Our target is a THAP4-like heme-binding beta-barrel domain from the Dictyosteliales, the cellular slime molds. The site we are looking at combines strands of the barrel with neighboring loops, offering both hydrophobic and polar side chains.

Here is the target: MNIHSNISKFAFILGKWSGKGEGIYPTIQSFKYTEEMEFTTNGKPFIAYQQKTWNDQGSPLHCESGYLRFPPNGSIEWVISEPTGVTEIYEGRVENSDNGDTIKICFKLTNIQRTPTAKAPHTTNVHRNLVYNSKNNTLSYYLDMATEKTVELTRHLEAHFEKKN

And here is our starting antibody Fv: VH: EVQLLESGGGLVQPGGSLRLSCAASGFDVDYYYGMWVRQAPGKGLEWVSGILSSMGLTVYADSVKGRFTISRDNSKNTLYLQMNSLRAEDTAVYYCAYIEVSRLSVDPEEIWGQGTMVTVSS VL: DIQMTQSPSTLSASVGDRVTITCRASQSIKSNLAWYQQKPGKAPKLLIYKASNLQSGVPSRFSGSGSGTEFTLTISSLQPDDFATYYCQQNYSTETFGQGTKVEIK

Folding the sequences together gives this model.
Amino acid sequence: MNIHSNISKFAFILGKWSGKGEGIYPTIQSFKYTEEMEFTTNGKPFIAYQQKTWNDQGSPLHCESGYLRFPPNGSIEWVISEPTGVTEIYEGRVENSDNGDTIKICFKLTNIQRTPTAKAPHTTNVHRNLVYNSKNNTLSYYLDMATEKTVELTRHLEAHFEKKN
Amino acid sequence: EVQLLESGGGLVQPGGSLRLSCAASGFDVDYYYGMWVRQAPGKGLEWVSGILSSMGLTVYADSVKGRFTISRDNSKNTLYLQMNSLRAEDTAVYYCAYIEVSRLSVDPEEIWGQGTMVTVSS
Amino acid sequence: DIQMTQSPSTLSASVGDRVTITCRASQSIKSNLAWYQQKPGKAPKLLIYKASNLQSGVPSRFSGSGSGTEFTLTISSLQPDDFATYYCQQNYSTETFGQGTKVEIK
Repeated sequence: MNIHSNISKFAFILGKWSGKGEGIYPTIQSFKYTEEMEFTTNGKPFIAYQQKTWNDQGSPLHCESGYLRFPPNGSIEWVISEPTGVTEIYEGRVENSDNGDTIKICFKLTNIQRTPTAKAPHTTNVHRNLVYNSKNNTLSYYLDMATEKTVELTRHLEAHFEKKN
Repeated sequence: EVQLLESGGGLVQPGGSLRLSCAASGFDVDYYYGMWVRQAPGKGLEWVSGILSSMGLTVYADSVKGRFTISRDNSKNTLYLQMNSLRAEDTAVYYCAYIEVSRLSVDPEEIWGQGTMVTVSS
Repeated sequence: DIQMTQSPSTLSASVGDRVTITCRASQSIKSNLAWYQQKPGKAPKLLIYKASNLQSGVPSRFSGSGSGTEFTLTISSLQPDDFATYYCQQNYSTETFGQGTKVEIK
């Protein structure tokens, strides 16, 4: 497989990841779902991203897609589009691991846009975190959100994945 | 305009069955948690059941488990409650409601119907 | 199921009064509590979510507080439109409503 030198440091993320997620919402009980994330490369200096969720009968439900970009300044950029008509732009950085077994990439929302007919989220801040554990080859995903009315960053989504063969 | 129209209420004998419908217009139910909440005459609110088809979630109050089934027909934008083995204590006004549950929504928007009366009596 | 107990069951008040309604959960629900207003013959209306967040379009005289097992809804200066029945609702594990508090004109 041809892996561009700009992304080689993050080659651990490449592939298909499958696991279970949990959604936490203000007026309904939390619920669990099945989630898959896929990260692919074509030899160019970016990583393509796709995400899907399924119900327990195997029907595909939510999806999103986008790209991870690796500009020369050492930051990581994540551009995400959703079928609801929303586009999100994140800037991310690697945080220090505790002993080299863990790589955490913390993404903070820098821009959110919507089509004219899309429902407007009142979002003021979003953090998306990817946590890779090399000891057991697992990936975790966390989404924290704040709005004008819910001003503190609050956990909204969490998922835990294993590499799919 | 955004609207919910409940139908299917009425008088039914104990042990009978009834199916409630909640037709939605003006929004796409795929991005909403749908639920039924009932209120017996002169009594408080009781949550009955909820569904979020996009996440495979169906949940029921203990009082209705095994007797009631919540479902949704996306082609008709309609929520259903199938009520079997009805009892006198199921007599209530039944409201349908939708709550937005998008991945980027933490400020709930709720849409409620006007309610439909179910009377379980001989 | 988590039991939700409201007090008082009925409250008589005059326009301009400060009104306080309490809600107790049988176990910790953290901040997963909502307050609803219901007028006769109408569907419930969400006022407060996640214990203290004011729903869009709800007047600022309404406020909520609390966490864990004890929660309070406050109306700072009661208005004629506020005579209604109020329900707390937990959404930590399934969904459970309190029995309601009727606010009546004195």

Residues are numbered sequentially along each chain, without an antibody numbering scheme. Every structure and every effect on binding that we discuss is a computational prediction, not a measurement. Each design is compared with the parent sequence, the best one so far.

## Heavy-chain 103 and 105

We begin with heavy-chain R103N and S105W. R103 reaches target H62, H156 and L157 and forms a salt bridge with E64, while S105 only grazes M145 and H156. The pair is predicted to impair binding severely, and we drop it. No reliable pose emerges. Losing arginine's reach and charge could be responsible, as could tryptophan's bulk.

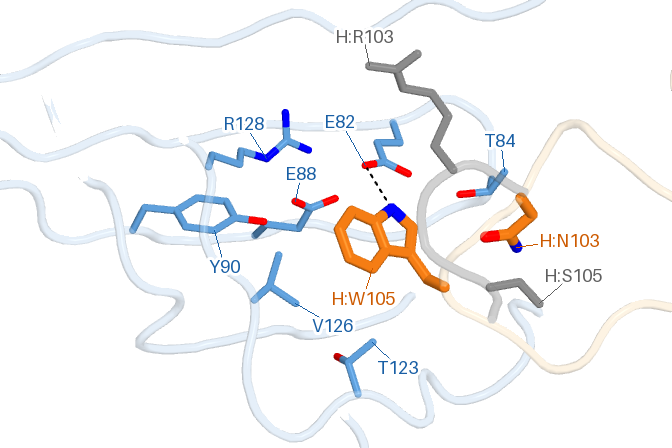
Heavy-chain S105W and R103N near target E82, E88 and R128, with old side chains gray, new ones orange and target residues blue. Dashes in these pictures mark polar contacts in a single prediction; some don't hold up in repeat predictions, and the text doesn't count them.

## Heavy-chain 104, light-chain 95

Next come heavy-chain L104Y and light-chain E95Q. The leucine lies against target E88 and M145; the glutamate brushes T27, I28 and Q29. This design scores above the parent sequence and replaces it. Y104 keeps the M145 contact, while Q95 rests on I28 and hydrogen-bonds to Q29. A neutral amide may suit that uncharged loop, though either mutation could supply the gain.

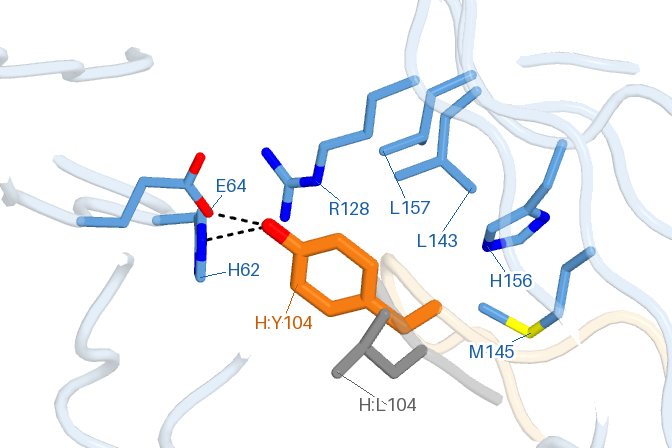
Heavy-chain L104Y among target H62, R128, M145 and H156.

## Heavy-chain 33, light-chain 89

Now consider heavy-chain Y33L and light-chain Q89L. Y33 covers target I28 and F31, and Q89 hydrogen-bonds to the T27 backbone. The calculation strongly disfavors the pair and finds no dependable pose. Leucine offers neither a broad ring nor a hydrogen-bonding side chain, so both mutations are suspects.

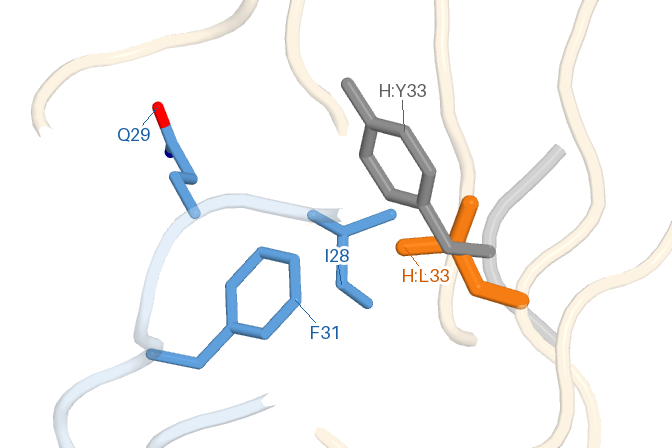
Heavy-chain Y33L beside target I28, Q29 and F31.

## Light-chain 49 and 91

Here we make light-chain Y49M and N91Q. Y49 sits on target P26 and hydrogen-bonds to T150; N91 contacts T27 and I28. The result scores far below the parent sequence. Without a trustworthy pose, we can only suggest that the missing tyrosine hydroxyl or the longer, flexible glutamine unsettles the fit.

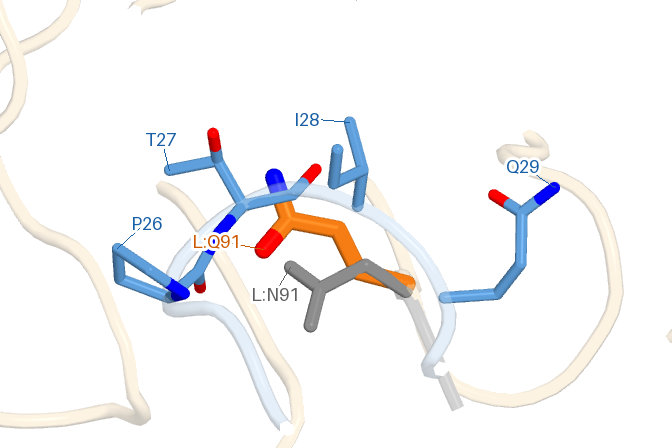
Light-chain N91Q, laid onto the earlier design's pose, with target P26 through Q29.

## Heavy-chain 109, light-chain 49

Heavy-chain E109L changes a residue with no stable target contact, and light-chain Y49H changes the tyrosine bridging target P26 and T150. Together they are predicted to diminish binding sharply. H49 retains P26 but loses the T150 hydrogen bond, perhaps because it is too short. L109 makes no lasting contact either, but could alter its loop's shape.

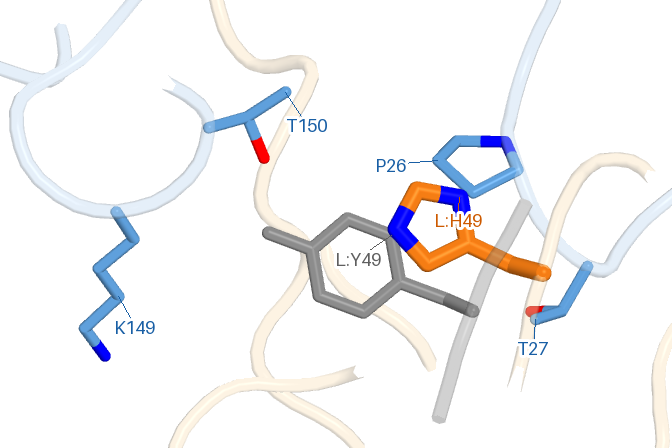
Light-chain Y49H near target P26, T27, K149 and T150.

## Heavy-chain 33 and 103, light-chain 49 and 50

This design combines heavy-chain Y33F and R103V with light-chain Y49W and K50V. On the target, Y33 touches I28 and F31, R103 touches H62 and H156, Y49 touches P26 and T150, and K50 touches P26. The combination is predicted to be highly deleterious. F33 loses F31, and V103 contacts M145 instead of the histidines. V50 stays on P26; W49 adds T27 and K149 but loses the T150 bond. Extra hydrophobic packing apparently cannot replace what is lost.

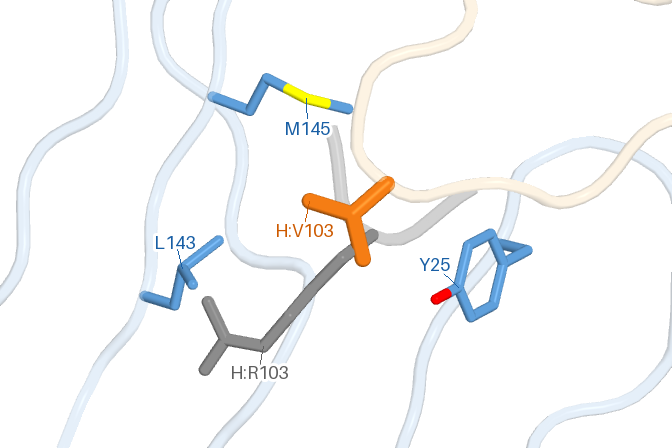
Heavy-chain R103V, with the old binder laid onto the new pose, near target Y25, L143 and M145.

## Heavy-chain 110

Take a single mutation, heavy-chain E110D. The glutamate leans on target T27 and hydrogen-bonds to it. Aspartate scores below the parent sequence and holds no steady target contact. Since the charge is unchanged, the likely problem is reach: the side chain is one methylene shorter.

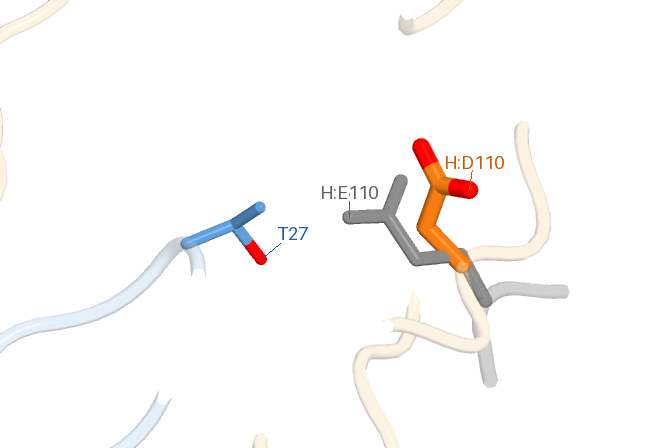
Heavy-chain E110D next to target T27.

## Heavy-chain 107

Heavy-chain D107E makes the opposite swap. D107 hydrogen-bonds to target T147 and T150 and nestles against K149. This mutation is disfavored by the calculation. E107 keeps those interactions and even adds a bond to the T150 backbone, so local contacts do not explain the result. Elsewhere, heavy-chain M55 loses target F31 and light-chain Q95 loses I28, suggesting a shifted fit.

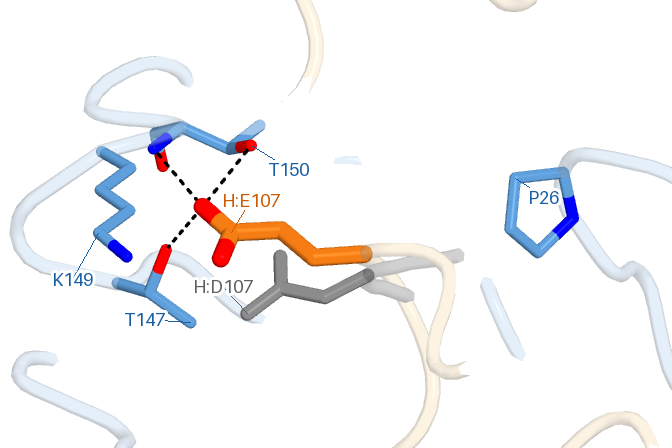
Heavy-chain D107E with target P26, T147, K149 and T150.

## Light-chain 94

What about light-chain T94Y, where the threonine just skims target Q29? It is predicted to be neutral, so we keep the parent sequence. The tyrosine does settle against Q29, but this probably peripheral contact seems to add little.

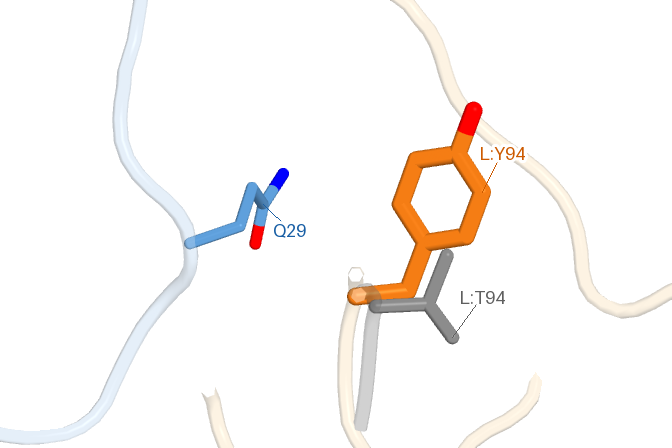
Light-chain T94Y beside target Q29.

## Heavy-chain 104 and 108, light-chain 49 and 91

We now combine heavy-chain Y104L and P108L with light-chain Y49I and N91S. Y104 contacts target M145, P108 and Y49 both rest on P26, Y49 also bonds to T150, and N91 meets T27 and I28. The design scores far below the parent sequence. L104 lies against acidic E82 and E88, and the others keep their packing partners. However, both light-chain position 49 and heavy-chain D107 lose their T150 hydrogen bonds. That, or losing proline's rigidity, may explain the drop.

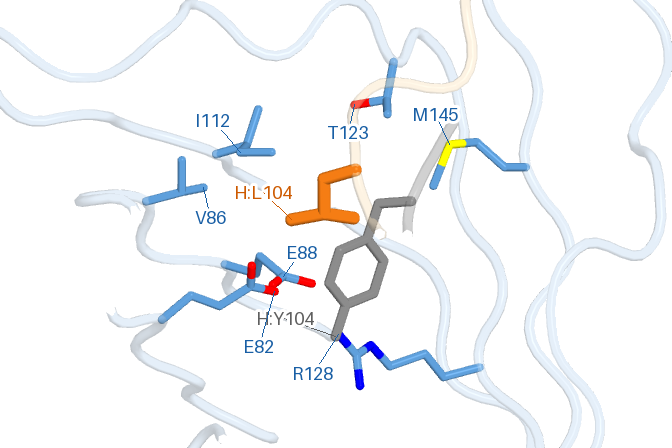
Heavy-chain Y104L among target E82, E88, R128 and M145.

## Heavy-chain 57, 101 and 105, light-chain 56

The mutations here are heavy-chain L57V, V101P and S105E, plus light-chain S56N. L57 contacts target F31, V101 contacts Y25, S105 grazes I24, Y25 and H156, and S56 hydrogen-bonds to K149. This set is predicted to impair binding greatly, and no convincing pose remains. Proline might distort heavy-chain CDR3, or the new charge might be poorly accommodated; we cannot separate the effects.

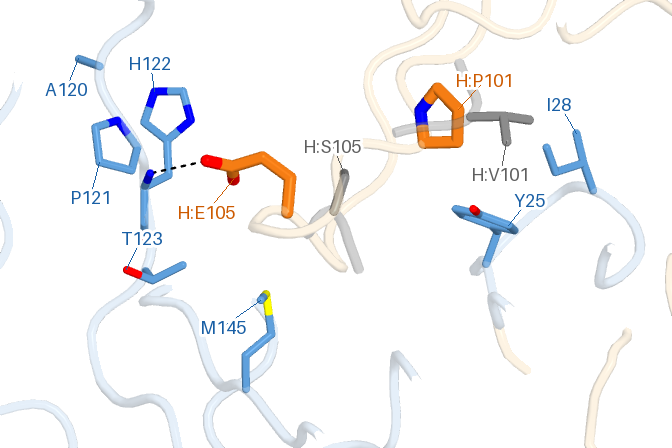
Heavy-chain S105E and V101P near target Y25, I28, P121 and M145.

## Heavy-chain 58 and 104, light-chain 53 and 91

Next we try heavy-chain T58I and Y104Q with light-chain N53T and N91H. T58 has no persistent contact, Y104 touches target M145, N53 brushes K149 through V151, and N91 touches T27 and I28. The calculation favors this design, which becomes the parent sequence. H91 adds packing on P26 and a hydrogen bond to its backbone, while Q104 makes a backbone hydrogen bond with T123. Neither I58 nor T53 holds a contact, but light-chain K50 moves from target P26 to T154. The new polar interactions plausibly help, although no mutation is tested alone.

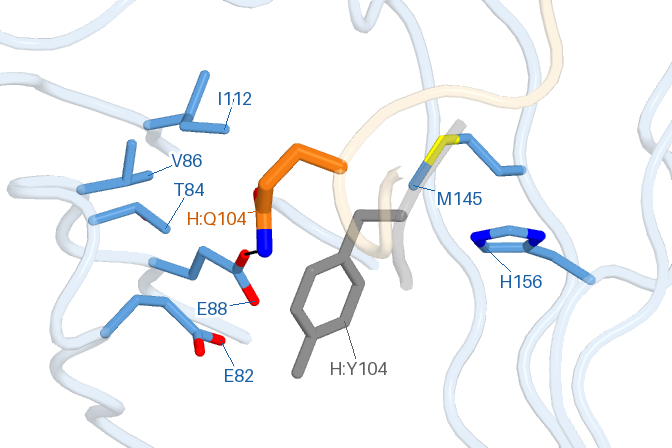
Heavy-chain Y104Q near target E82, T84, E88 and M145.

## Heavy-chain 54, 99 and 101, light-chain 95

Consider heavy-chain S54I, I99L and V101T with light-chain Q95R. S54 skims target N55 and L61, I99 meets I28, V101 meets Y25, and Q95 engages I28 and Q29. Predicted binding is greatly diminished, with no credible pose, so we discard the set. Reshaping hydrophobic contacts while adding bulk and charge may be more than this site tolerates.

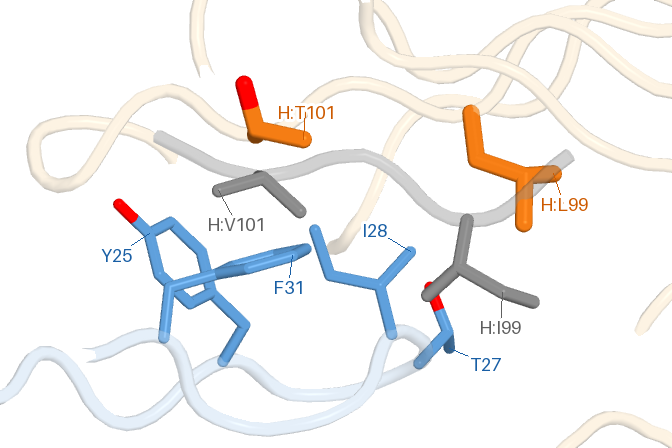
Heavy-chain V101T and I99L near target Y25, I28 and F31.

## Heavy-chain 57

Heavy-chain L57T changes a leucine resting on target F31. It is predicted to boost binding, and we carry it forward. Threonine keeps F31, while heavy-chain Y33 gains target Q29 and heavy-chain V106 gains T154. A smaller side chain may let the antibody seat more closely. Similarly sized valine appeared in a much lower-scoring design, but alongside other mutations.

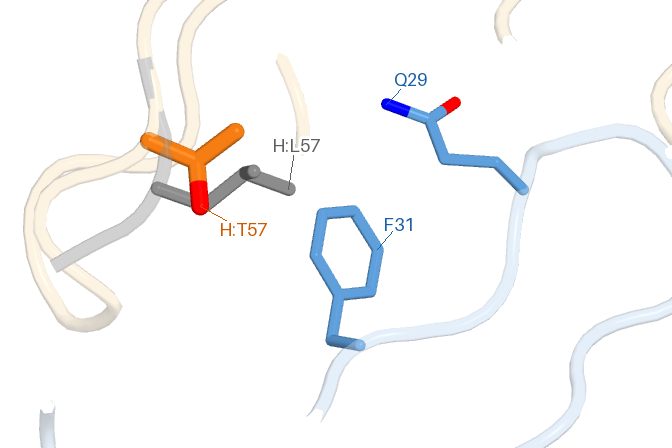
Heavy-chain L57T beside target Q29 and F31.

## What the target wants

That gives us the best design overall, which scores far above the start and has a confidently modelled interface. It carries heavy-chain L57T, T58I and L104Q, and light-chain N53T, N91H and E95Q.

Its sequence is: VH: EVQLLESGGGLVQPGGSLRLSCAASGFDVDYYYGMWVRQAPGKGLEWVSGILSSMGTIVYADSVKGRFTISRDNSKNTLYLQMNSLRAEDTAVYYCAYIEVSRQSVDPEEIWGQGTMVTVSS VL: DIQMTQSPSTLSASVGDRVTITCRASQSIKSNLAWYQQKPGKAPKLLIYKASTLQSGVPSRFSGSGSGTEFTLTISSLQPDDFATYYCQQHYSTQTFGQGTKVEIK

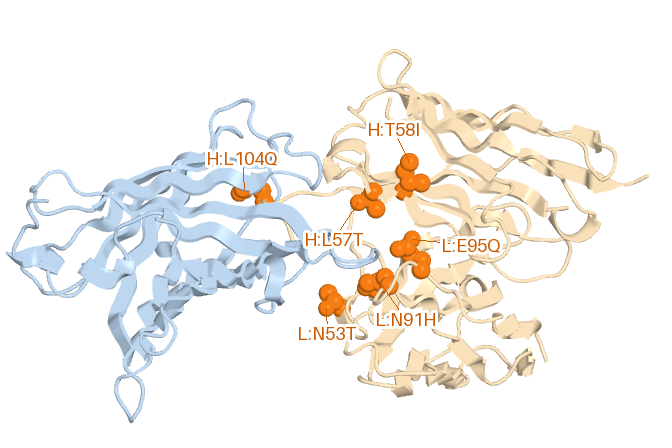
The final complex, target pale blue and binder pale orange, with side chains that differ from the start as orange spheres.

The predictions favor aromatic and aliphatic cover for target Y25, I28 and F31, supplied by heavy-chain Y33, L52, M55, I99 and V101, with a small threonine at heavy-chain 57. They favor hydrogen-bonding partners along target P26 through Q29: light-chain Q89, H91 and Q95, and a full-length glutamate at heavy-chain 110.

Across the site, the favored designs keep the long heavy-chain R103, which reaches target Y33, H62 and H156, and heavy-chain V106 against M145. Polar heavy-chain Q104 ends up hydrogen-bonded to target E82. Target T150 is held by a short aspartate at heavy-chain 107 and by light-chain Y49, whose ring also covers P26.

The predictions argue against changing the length of the acids at heavy-chain 107 and 110. They also caution against replacing light-chain Y49 or heavy-chain Y33 and R103, although those were only changed in combinations. Above all, they favor preserving reach and hydrogen-bond geometry over simply adding bulk or contacts.